Mutations in a minibinder against a Thermoproteota nucleotidyltransferase domain

The target is a nucleotidyltransferase domain-containing protein from Thermoproteota, and the sequence shown may be one domain of it. The binder is a minibinder of 67 residues. Everything below, structures and outcomes alike, is computed; no assay has tested any of these designs.

Target sequence: MRYYRLDWREREALMEKLRDRVSADGGIVFAYVHGGFLRREFFRDVDVAVWIRDEGEAFQYAVDFSVRLEEELGLPVDVQVLNEAPLPFKFHVFTGGRLIFSRDEELRLRILEGAVKEYLDFKFLTSLIARLA

Starting design: MLSPKVRKLRRAIDYLERQREPNEEDFEQALELQREASEEDSEEDAELLAELARRAREYEERYFGGR

Computed backbone of the complex, before any changes:
């Protein structure tokens, strides 16, 4: 599998282009970039997590939008839909990702705070149970 | 170099496996992508296409009875 290496200026240019393309889609409420693209010298793709207005369109965003972005950016893009994603994934994105676009900050913060609290409560309970076993 | 159809199929299978609940309409869309990708007759994509086809069969058997 191919790896990519971009310097910081190239990564910022890519982030801006990605923001422009994501924000142009009225069905996206907010979006994050996360994963190796943010943190590693070499990465395999760009992970983009989106919150969408109509969950009925999730397949089209995960599949068609991913491939369209890849064609436009010239490197692999993996679009994930956050709306019904597993809690650990939401936590990862919200705490380790970089926000690139939002058109509804009140909603985004409410969702973020809820997911982080729920995840931390879950981890505390799971840790307590493991110690009692 | 992956063809566009194989890229879409990969994303579709990944998406299906990430969902908490099966969705028959989404699975049918993935099967159509599989058919289209197979028609392209790309030697470079054959191993990945075989893997994706195997994963689609496993998904079908798990959620739709494999019939």
């Amino acid at each position: 599998m191919r790896y990519y290496r971009l310097d910081w200026r190239e990564r910022e240019a890519l982030m801006e282009k990605l923001r422009d393309r994501v924000s142009a889609d009225g069905g996206i409420v907010f979006a994050y970039v996360h994963g190796g693209f943010l943190r590693r010298e070499f990465f395999r793709d760009v992970d983009v997590a989106v919150w969408i207005r109509d969950e009925g369109e999730a397949f089209q965003y995960a599949v068609d939008f991913s491939v369209r972005l890849e064609e436009e950016l010239g490197l692999p893009v993996d679009v994930q839909v956050l709306n019904e994603a597993p809690l650990p994934f939401k936590f990862h994105v919200f705490t380790g990702g970089r926000l690139i676009f939002s058109r509804d900050e009140e909603l985004r913060l409410r969702i973020l705070e809820g997911a982080v609290k729920e995840y931390l409560d879950f981890k505390f309970l799971t840790s307590l149970i493991a110690r009692l076993a | 170099m992956l063809s566009p159809k194989v890229r879409k199929l990969r994303r579709a299978i990944d998406y299906l496996e990430r969902q908490r609940e099966p969705n028959e309409e989404d699975f049918e869309q993935a099967l159509e992508l599989q058919r289209e990708a197979s028609e392209e007759d790309s030697e470079e994509d054959a191993e990945l296409l075989a893997e994706l086809a195997r994963r689609a069969r496993e998904y079908e058997e798990r959620y739709f009875g494999g019939r």

The site centers on a target helix running from A58 to E71. It offers a greasy stripe (F59, A62, V63, V67) flanked by acids (D64, E70, E71). Beside it lie a strand with V77 and D78 and loops that include G74, L75, P76 and E84. The binder meets this surface mainly with its helix 1, while the start of helix 2 reaches F59. In each paragraph, "the template" is the best design so far, beginning with the starting design.

1. What happens when two leucines enter the binder at once, K8L on helix 1 and A30L on helix 2? The double mutant is far less likely to bind, by the model, and the template stays as it is. In the template, K8 lies along target V63 and V67 and forms a salt bridge with D64. L8 keeps the greasy contacts but cannot pair with the acid, and R7 also loses its salt bridge with E70. L30 only grazes F59, as A30 does. Lost charge pairing is a likely reason, though the two mutations are not separated.

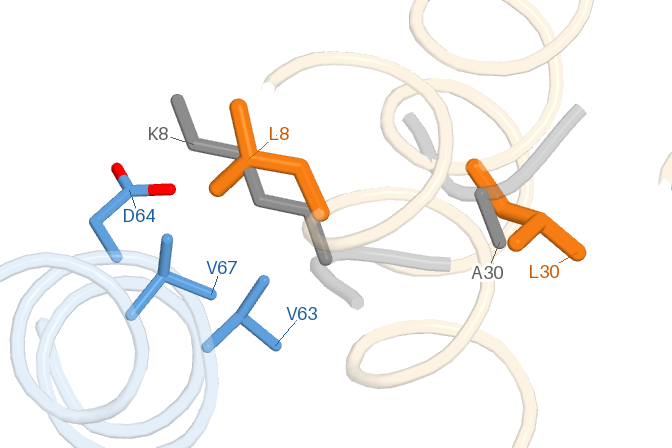
Close-up of K8L and A30L near target residues V63, D64 and V67, with the old side chains gray, the new ones orange and the target's residues blue. Throughout, dashed lines are the polar contacts of just the one model drawn; the text follows the consensus of the predictions, so the two can differ.

2. Can a lysine stand in for the arginine at position 18, toward the end of helix 1? R18K is strongly disfavored by the calculation, so R18 remains. The arginine forms a salt bridge with target D78, whereas K18 has no steady contact with the target. Both side chains are positively charged, so charge alone does not seem to be enough here; the larger arginine probably suits the distance to D78 better.

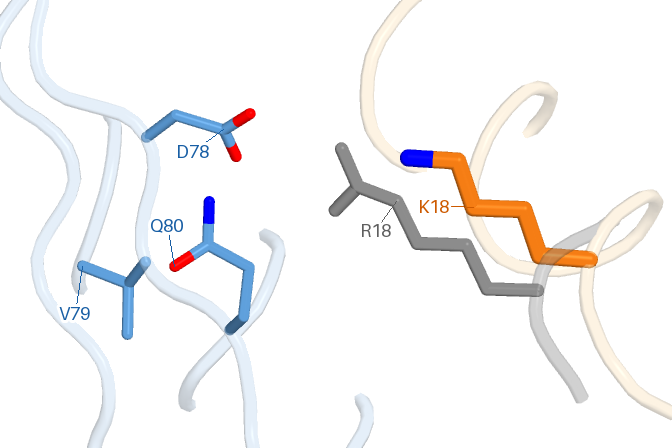
Close-up of R18K near target residues D78, V79 and Q80.

3. How does the template respond to two aromatics, R7Y on helix 1 and D26F on helix 2? The pair is predicted to be highly deleterious and is not kept. R7 pairs with target E70, and D26 rests against F59. The mutant's complex is not modelled with confidence, so its new contacts cannot be read. Y7 has no positive charge to offer E70, which may contribute, but the result does not divide the blame between the two positions.

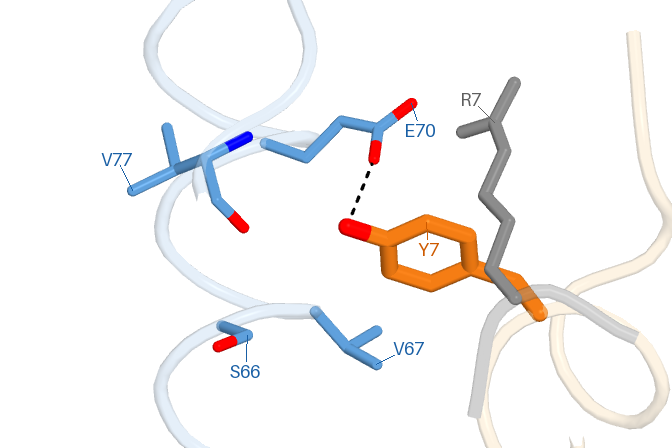
Close-up of R7Y near target residues S66, V67, E70 and V77.

4. What if R11D reverses a charge in the middle of helix 1 while R20K makes a milder change in the loop that follows? This mutant is far less likely to bind, by the model, and is set aside. R11 packs against target V63, S66 and D78, forms a salt bridge with D78 and hydrogen-bonds to the backbone of V77. R20 pairs with E84. No reliable placement exists for the mutant, but an aspartate facing D78 would be expected to repel it.

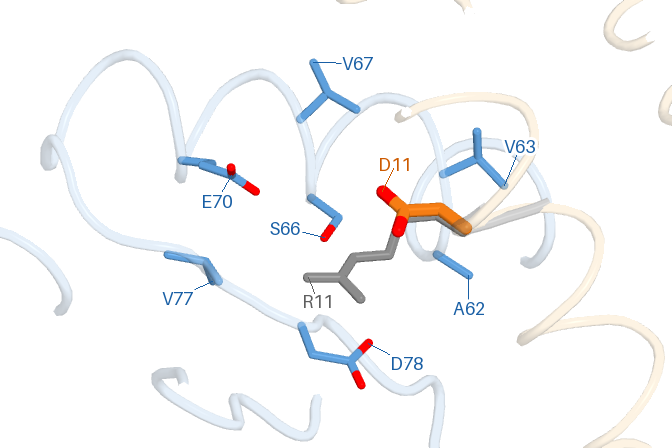
Close-up of R11D near target residues A62, V63, S66, V67, E70, V77 and D78.

5. Does R18K fare differently when Q29Y, on helix 2, comes with it? The calculation strongly disfavors this combination too, and the template is unchanged. Q29 packs against target F59 and hydrogen-bonds to Q60, but the model gives no dependable view of what Y29 does instead. Since R18K alone already causes a large loss, this mutant says little about tyrosine at position 29.

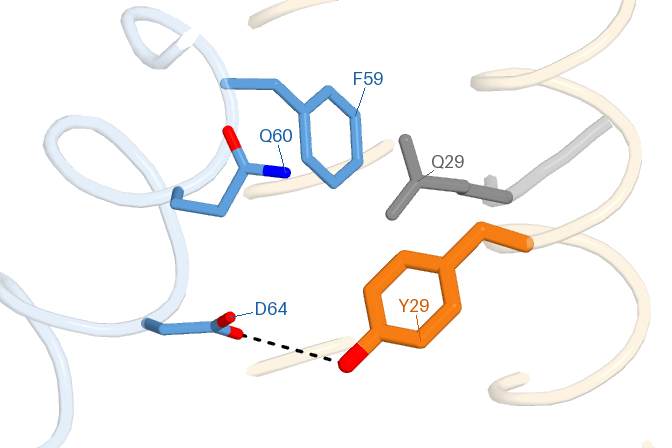
Close-up of Q29Y near target residues F59, Q60 and D64.

6. What follows from shrinking an aromatic with Y15S on helix 1 and reversing a loop charge with R20E? The double mutant is predicted to be severely deleterious, and neither mutation is carried forward. Y15 covers target A58, F59 and A62, while R20 pairs with E84. The model is unsure how the mutant docks. Serine is too small and polar to replace the tyrosine's greasy surface, and E20 would face a like charge; either could matter.

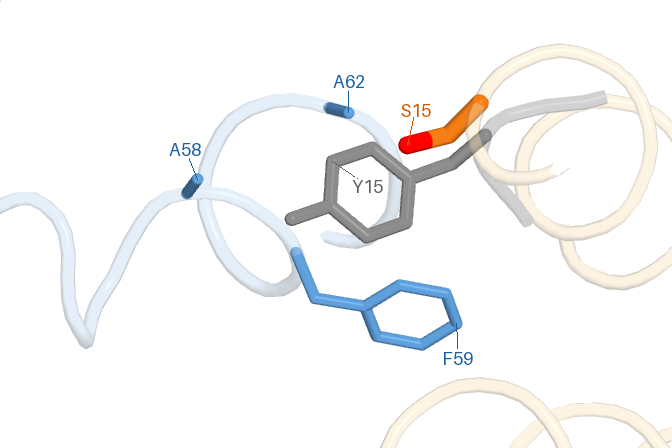
Close-up of Y15S near target residues A58, F59 and A62.

7. On helix 1, can the template take R7E together with the slightly bulkier A12V? By the model, this mutant is far less likely to bind, so R7 and A12 both stay. R7 forms a salt bridge with target E70, and A12 sits against F59. The altered interface cannot be trusted in detail. Glutamate opposite E70 should repel rather than attract, a plausible cause, but the part played by valine remains unknown.

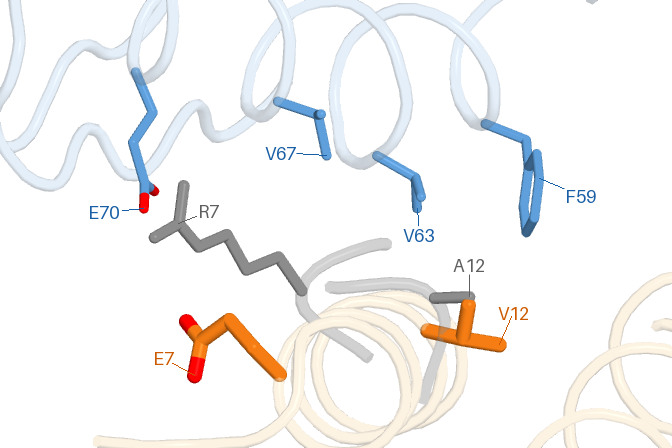
Close-up of A12V and R7E near target residues F59, V63, V67 and E70.

8. Is the alanine at position 30 of helix 2 replaceable by the smallest residue, through A30G? The mutation is strongly disfavored by the calculation, and A30 stays. Both residues make only glancing contact with target F59. The mutant even gains a salt bridge from R10 to E70 and packing of L33 on F59, so the contacts do not explain the loss. Glycine generally suits helices less well than alanine, and a less stable binder helix is one possibility.

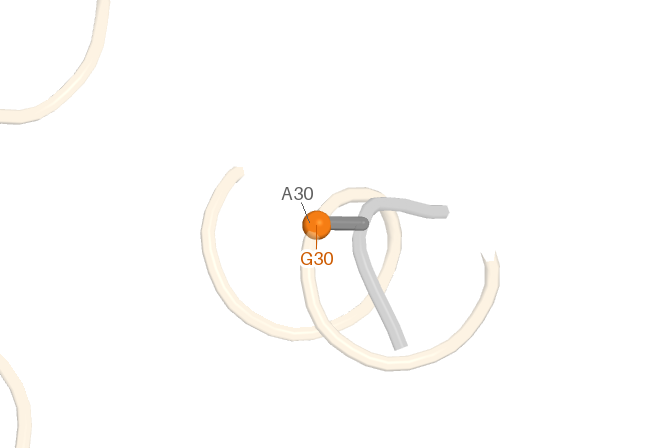
Close-up of A30G, with no target residue close enough to be drawn.

9. What does R20K do on its own, in the loop after helix 1? It is predicted to be neutral, and the template keeps R20. The arginine's salt bridge with target E84 gives way to light touches on E84, A85 and P86. That pairing therefore appears dispensable in the model. The result also suggests that R11D, rather than R20K, accounts for most of the loss when the two are combined.

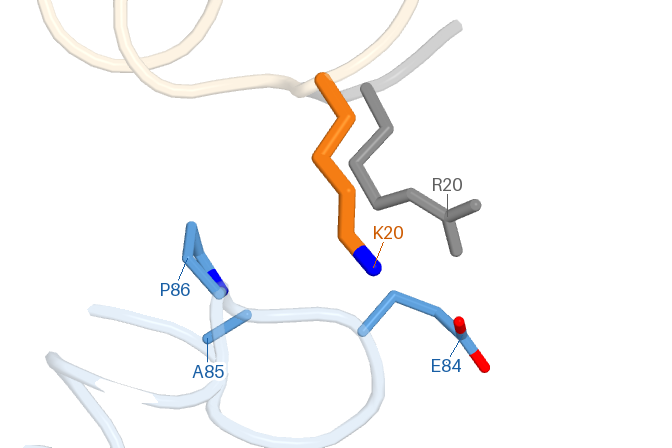
Close-up of R20K near target residues E84, A85 and P86.

10. What is the effect of L2H near the binder's start combined with Q29K on helix 2? The double mutant is favored by the calculation and becomes the new template. Neither L2 nor H2 has a steady contact with the target. K29 keeps the packing on F59 but gives up the hydrogen bond to Q60, while R7 now also packs on V67. These changes do not clearly explain the gain, and it cannot be assigned to either mutation.

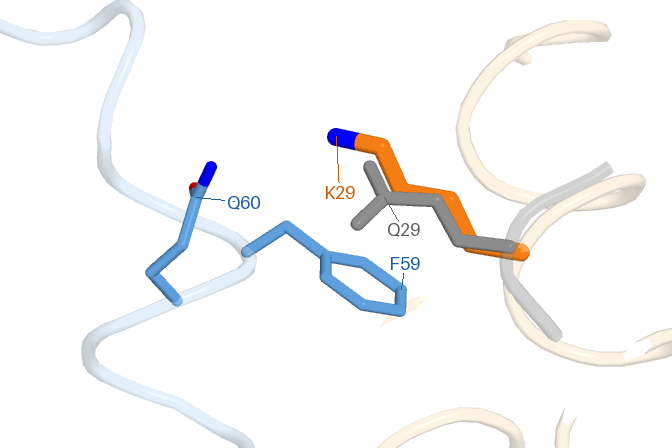
Close-up of Q29K near target residues F59 and Q60.

11. With H2 and K29 in place, does the first residue tolerate a swap between two greasy side chains, M1L? The mutant is far less likely to bind, by the model, and M1 is retained. The methionine only brushes target G74, and L1 has no steady contact at all. Losing so slight a touch hardly accounts for so large a drop, so the cause stays open.

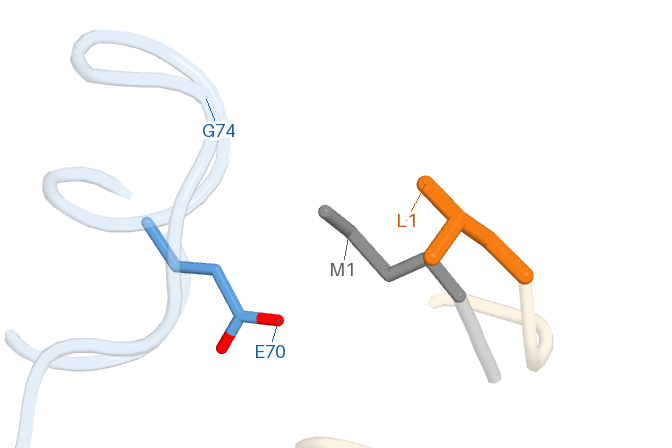
Close-up of M1L near target residues E70 and G74.

12. Can R7N and D26E, one on each of the first two helices, improve the template? They are predicted to be deleterious together, and the template does not change. R7 packs on target V67 and E70 and forms salt bridges with both E70 and E71; N7 merely skims V67 and E70. E26 still packs on F59, as D26 does. The lost charge at position 7 is the more visible change and a likely reason, although D26E is not tested alone.

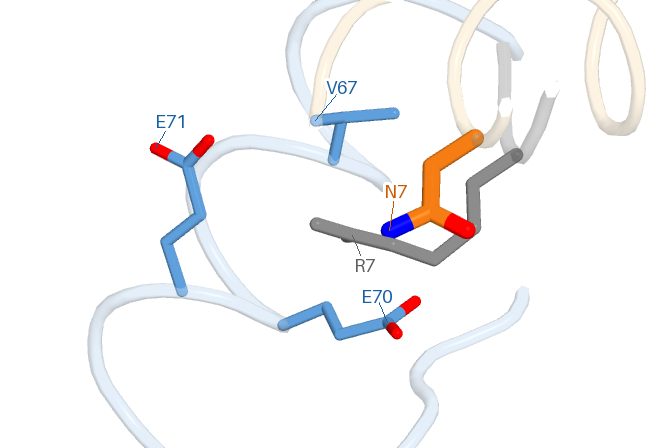
Close-up of R7N near target residues V67, E70 and E71.

13. What does the conservative mutation R11K do in the middle of helix 1? It is favored by the calculation, and K11 joins the template. R11 pairs with target D78, whereas K11 pairs with E70 and hydrogen-bonds to S66. The hydrogen bond to the backbone of V77 and the packing on V63 and S66 remain, with V67 added. The positive charge is kept and finds another acid, which may be why the exchange is tolerated; why it improves the prediction is less certain.

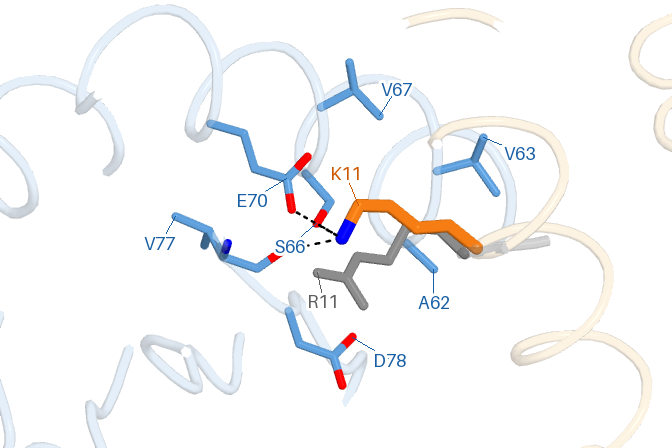
Close-up of R11K near target residues A62, V63, S66, V67, E70, V77 and D78.

14. Does a charge reversal on helix 3, E60R, matter to the new template? The mutation is predicted to be neutral, and E60 stays. Neither side chain has a steady contact with the target. Distance from the interface is the simplest explanation for the lack of effect.

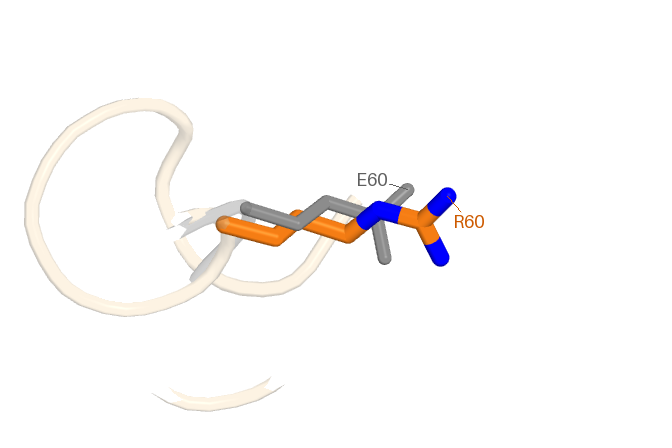
Close-up of E60R, with no target residue close enough to be drawn.

15. What comes of P4R at the beginning of helix 1 joined to D14N farther along it? This mutant is less likely to bind, by the model, and the template stands. P4 lightly touches target V67 and E71; R4 packs on both and forms a salt bridge with E71. Position 14 has no steady target contact before or after. The prediction falls even though the interface appears to gain a charge pair, so the contacts offer no explanation.

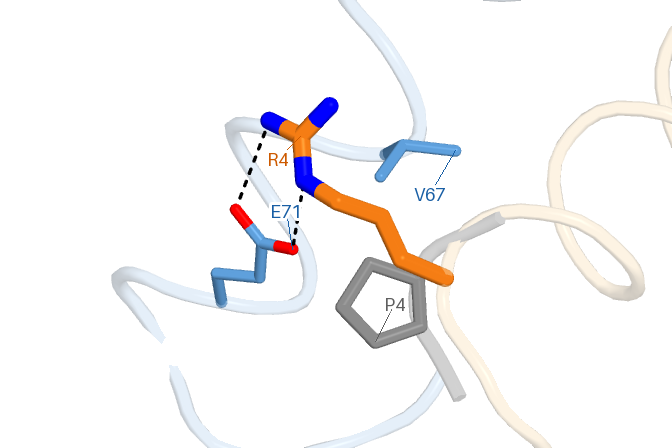
Close-up of P4R near target residues V67 and E71.

16. How does P4R behave beside Y15F, which removes only a hydroxyl from the helix 1 tyrosine? The pair is disfavored by the calculation and goes no further. R4 packs on target V67 and pairs with E71, and R20 gains a hydrogen bond to the backbone of E84. F15 covers A58, F59 and A62 just as Y15 does. The tyrosine's polar hydroxyl may be missed, but no listed contact shows its role.

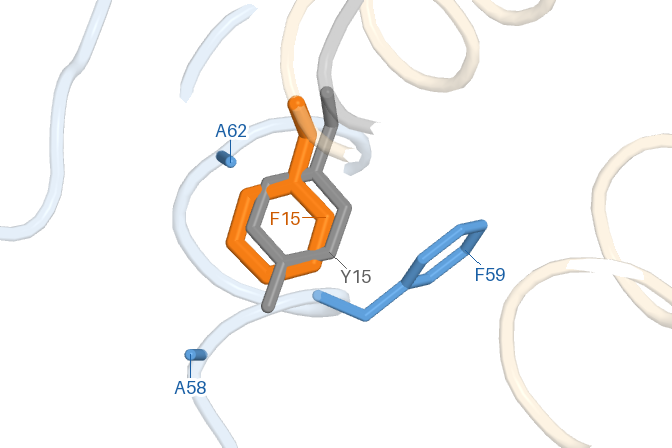
Close-up of Y15F near target residues A58, F59 and A62.

17. And P4R by itself? It is predicted to be neutral, so the template keeps P4. R4 packs on and forms a salt bridge with target E71, and K11 also packs on E70. R7 already pairs with E71, so a second partner may add little. Because P4R alone costs nothing, the losses in the two preceding mutants probably come from D14N and Y15F, or from how each combines with R4.

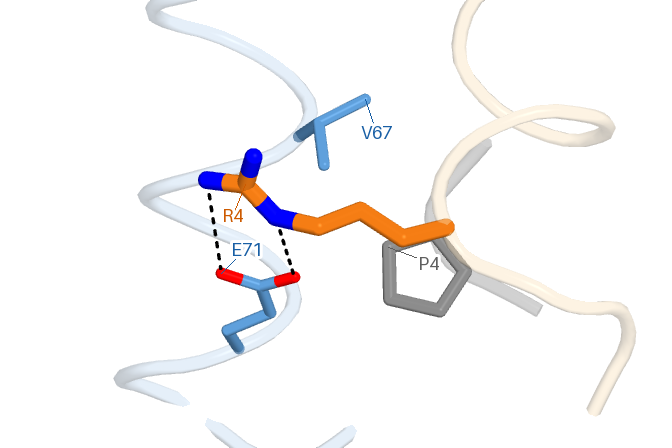
Close-up of P4R near target residues V67 and E71.

18. Can neighboring positive charges on helix 1 both become greasy, through R7L + K8L? The double mutant is predicted to be deleterious, and both charges stay. L7 still packs on target V67, and L8 lies against V63, D64 and V67. What disappears is the set of salt bridges from R7 to E70 and E71 and from K8 to D64. Greasy contact alone apparently does not make up for them.

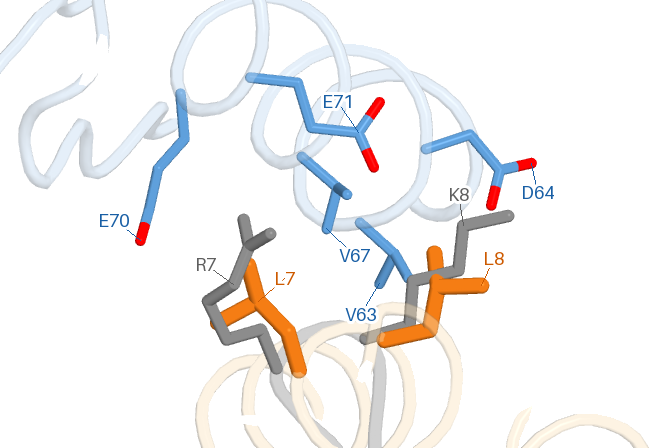
Close-up of K8L and R7L near target residues V63, D64, V67, E70 and E71.

The best design overall carries L2H, Q29K and R11K, and is predicted to be more likely to bind than the starting design.

Final design: MHSPKVRKLRKAIDYLERQREPNEEDFEKALELQREASEEDSEEDAELLAELARRAREYEERYFGGR

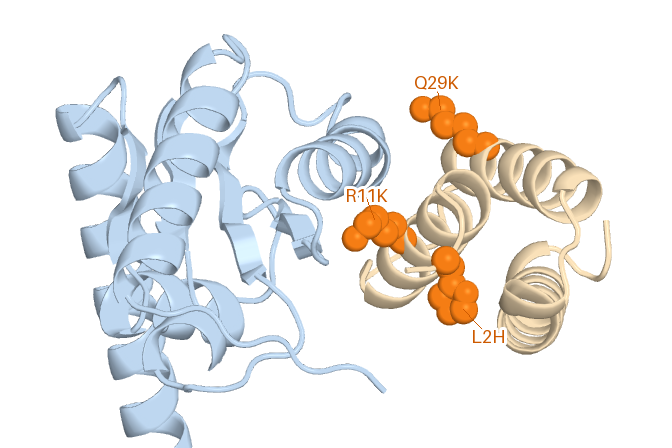
The whole final complex, with the target pale blue, the binder pale orange and the side chains that differ from the start shown as orange spheres.

What does this target want from a binder? The predictions favor a helix that lays greasy surface along F59, A62, V63 and V67 while holding positive charges over the surrounding acids. Binder positions 7, 8, 11, 15 and 18 carry most of this interface.

Position 7 favors arginine, facing E70 and E71: tyrosine, glutamate, asparagine and leucine all accompany losses, though always alongside another mutation. Position 8 favors lysine, whose chain lies on V63 and V67 while its charge meets D64; leucine appears only in losing pairs. Position 11 needs a positive charge, with lysine preferred over arginine and aspartate probably harmful. Position 18 is stricter: arginine reaches D78, and lysine alone brings a large loss. Position 15 favors tyrosine against A58, F59 and A62, and even phenylalanine seems slightly wrong for reasons the contacts do not show.

Around F59, A12, D26 and K29 all make contact, but the evidence on their replacements is tied up in pairs. Positions 1 and 30 are sensitive despite their slight contacts, so M1 and A30 are best left alone. Positions 4, 20 and 60 accept the single mutations P4R, R20K and E60R without a predicted change.

The main things to avoid are negative charges facing the target's acids and the exchange of charged side chains for purely greasy ones. An added salt bridge is no guarantee of a better prediction, as P4R shows.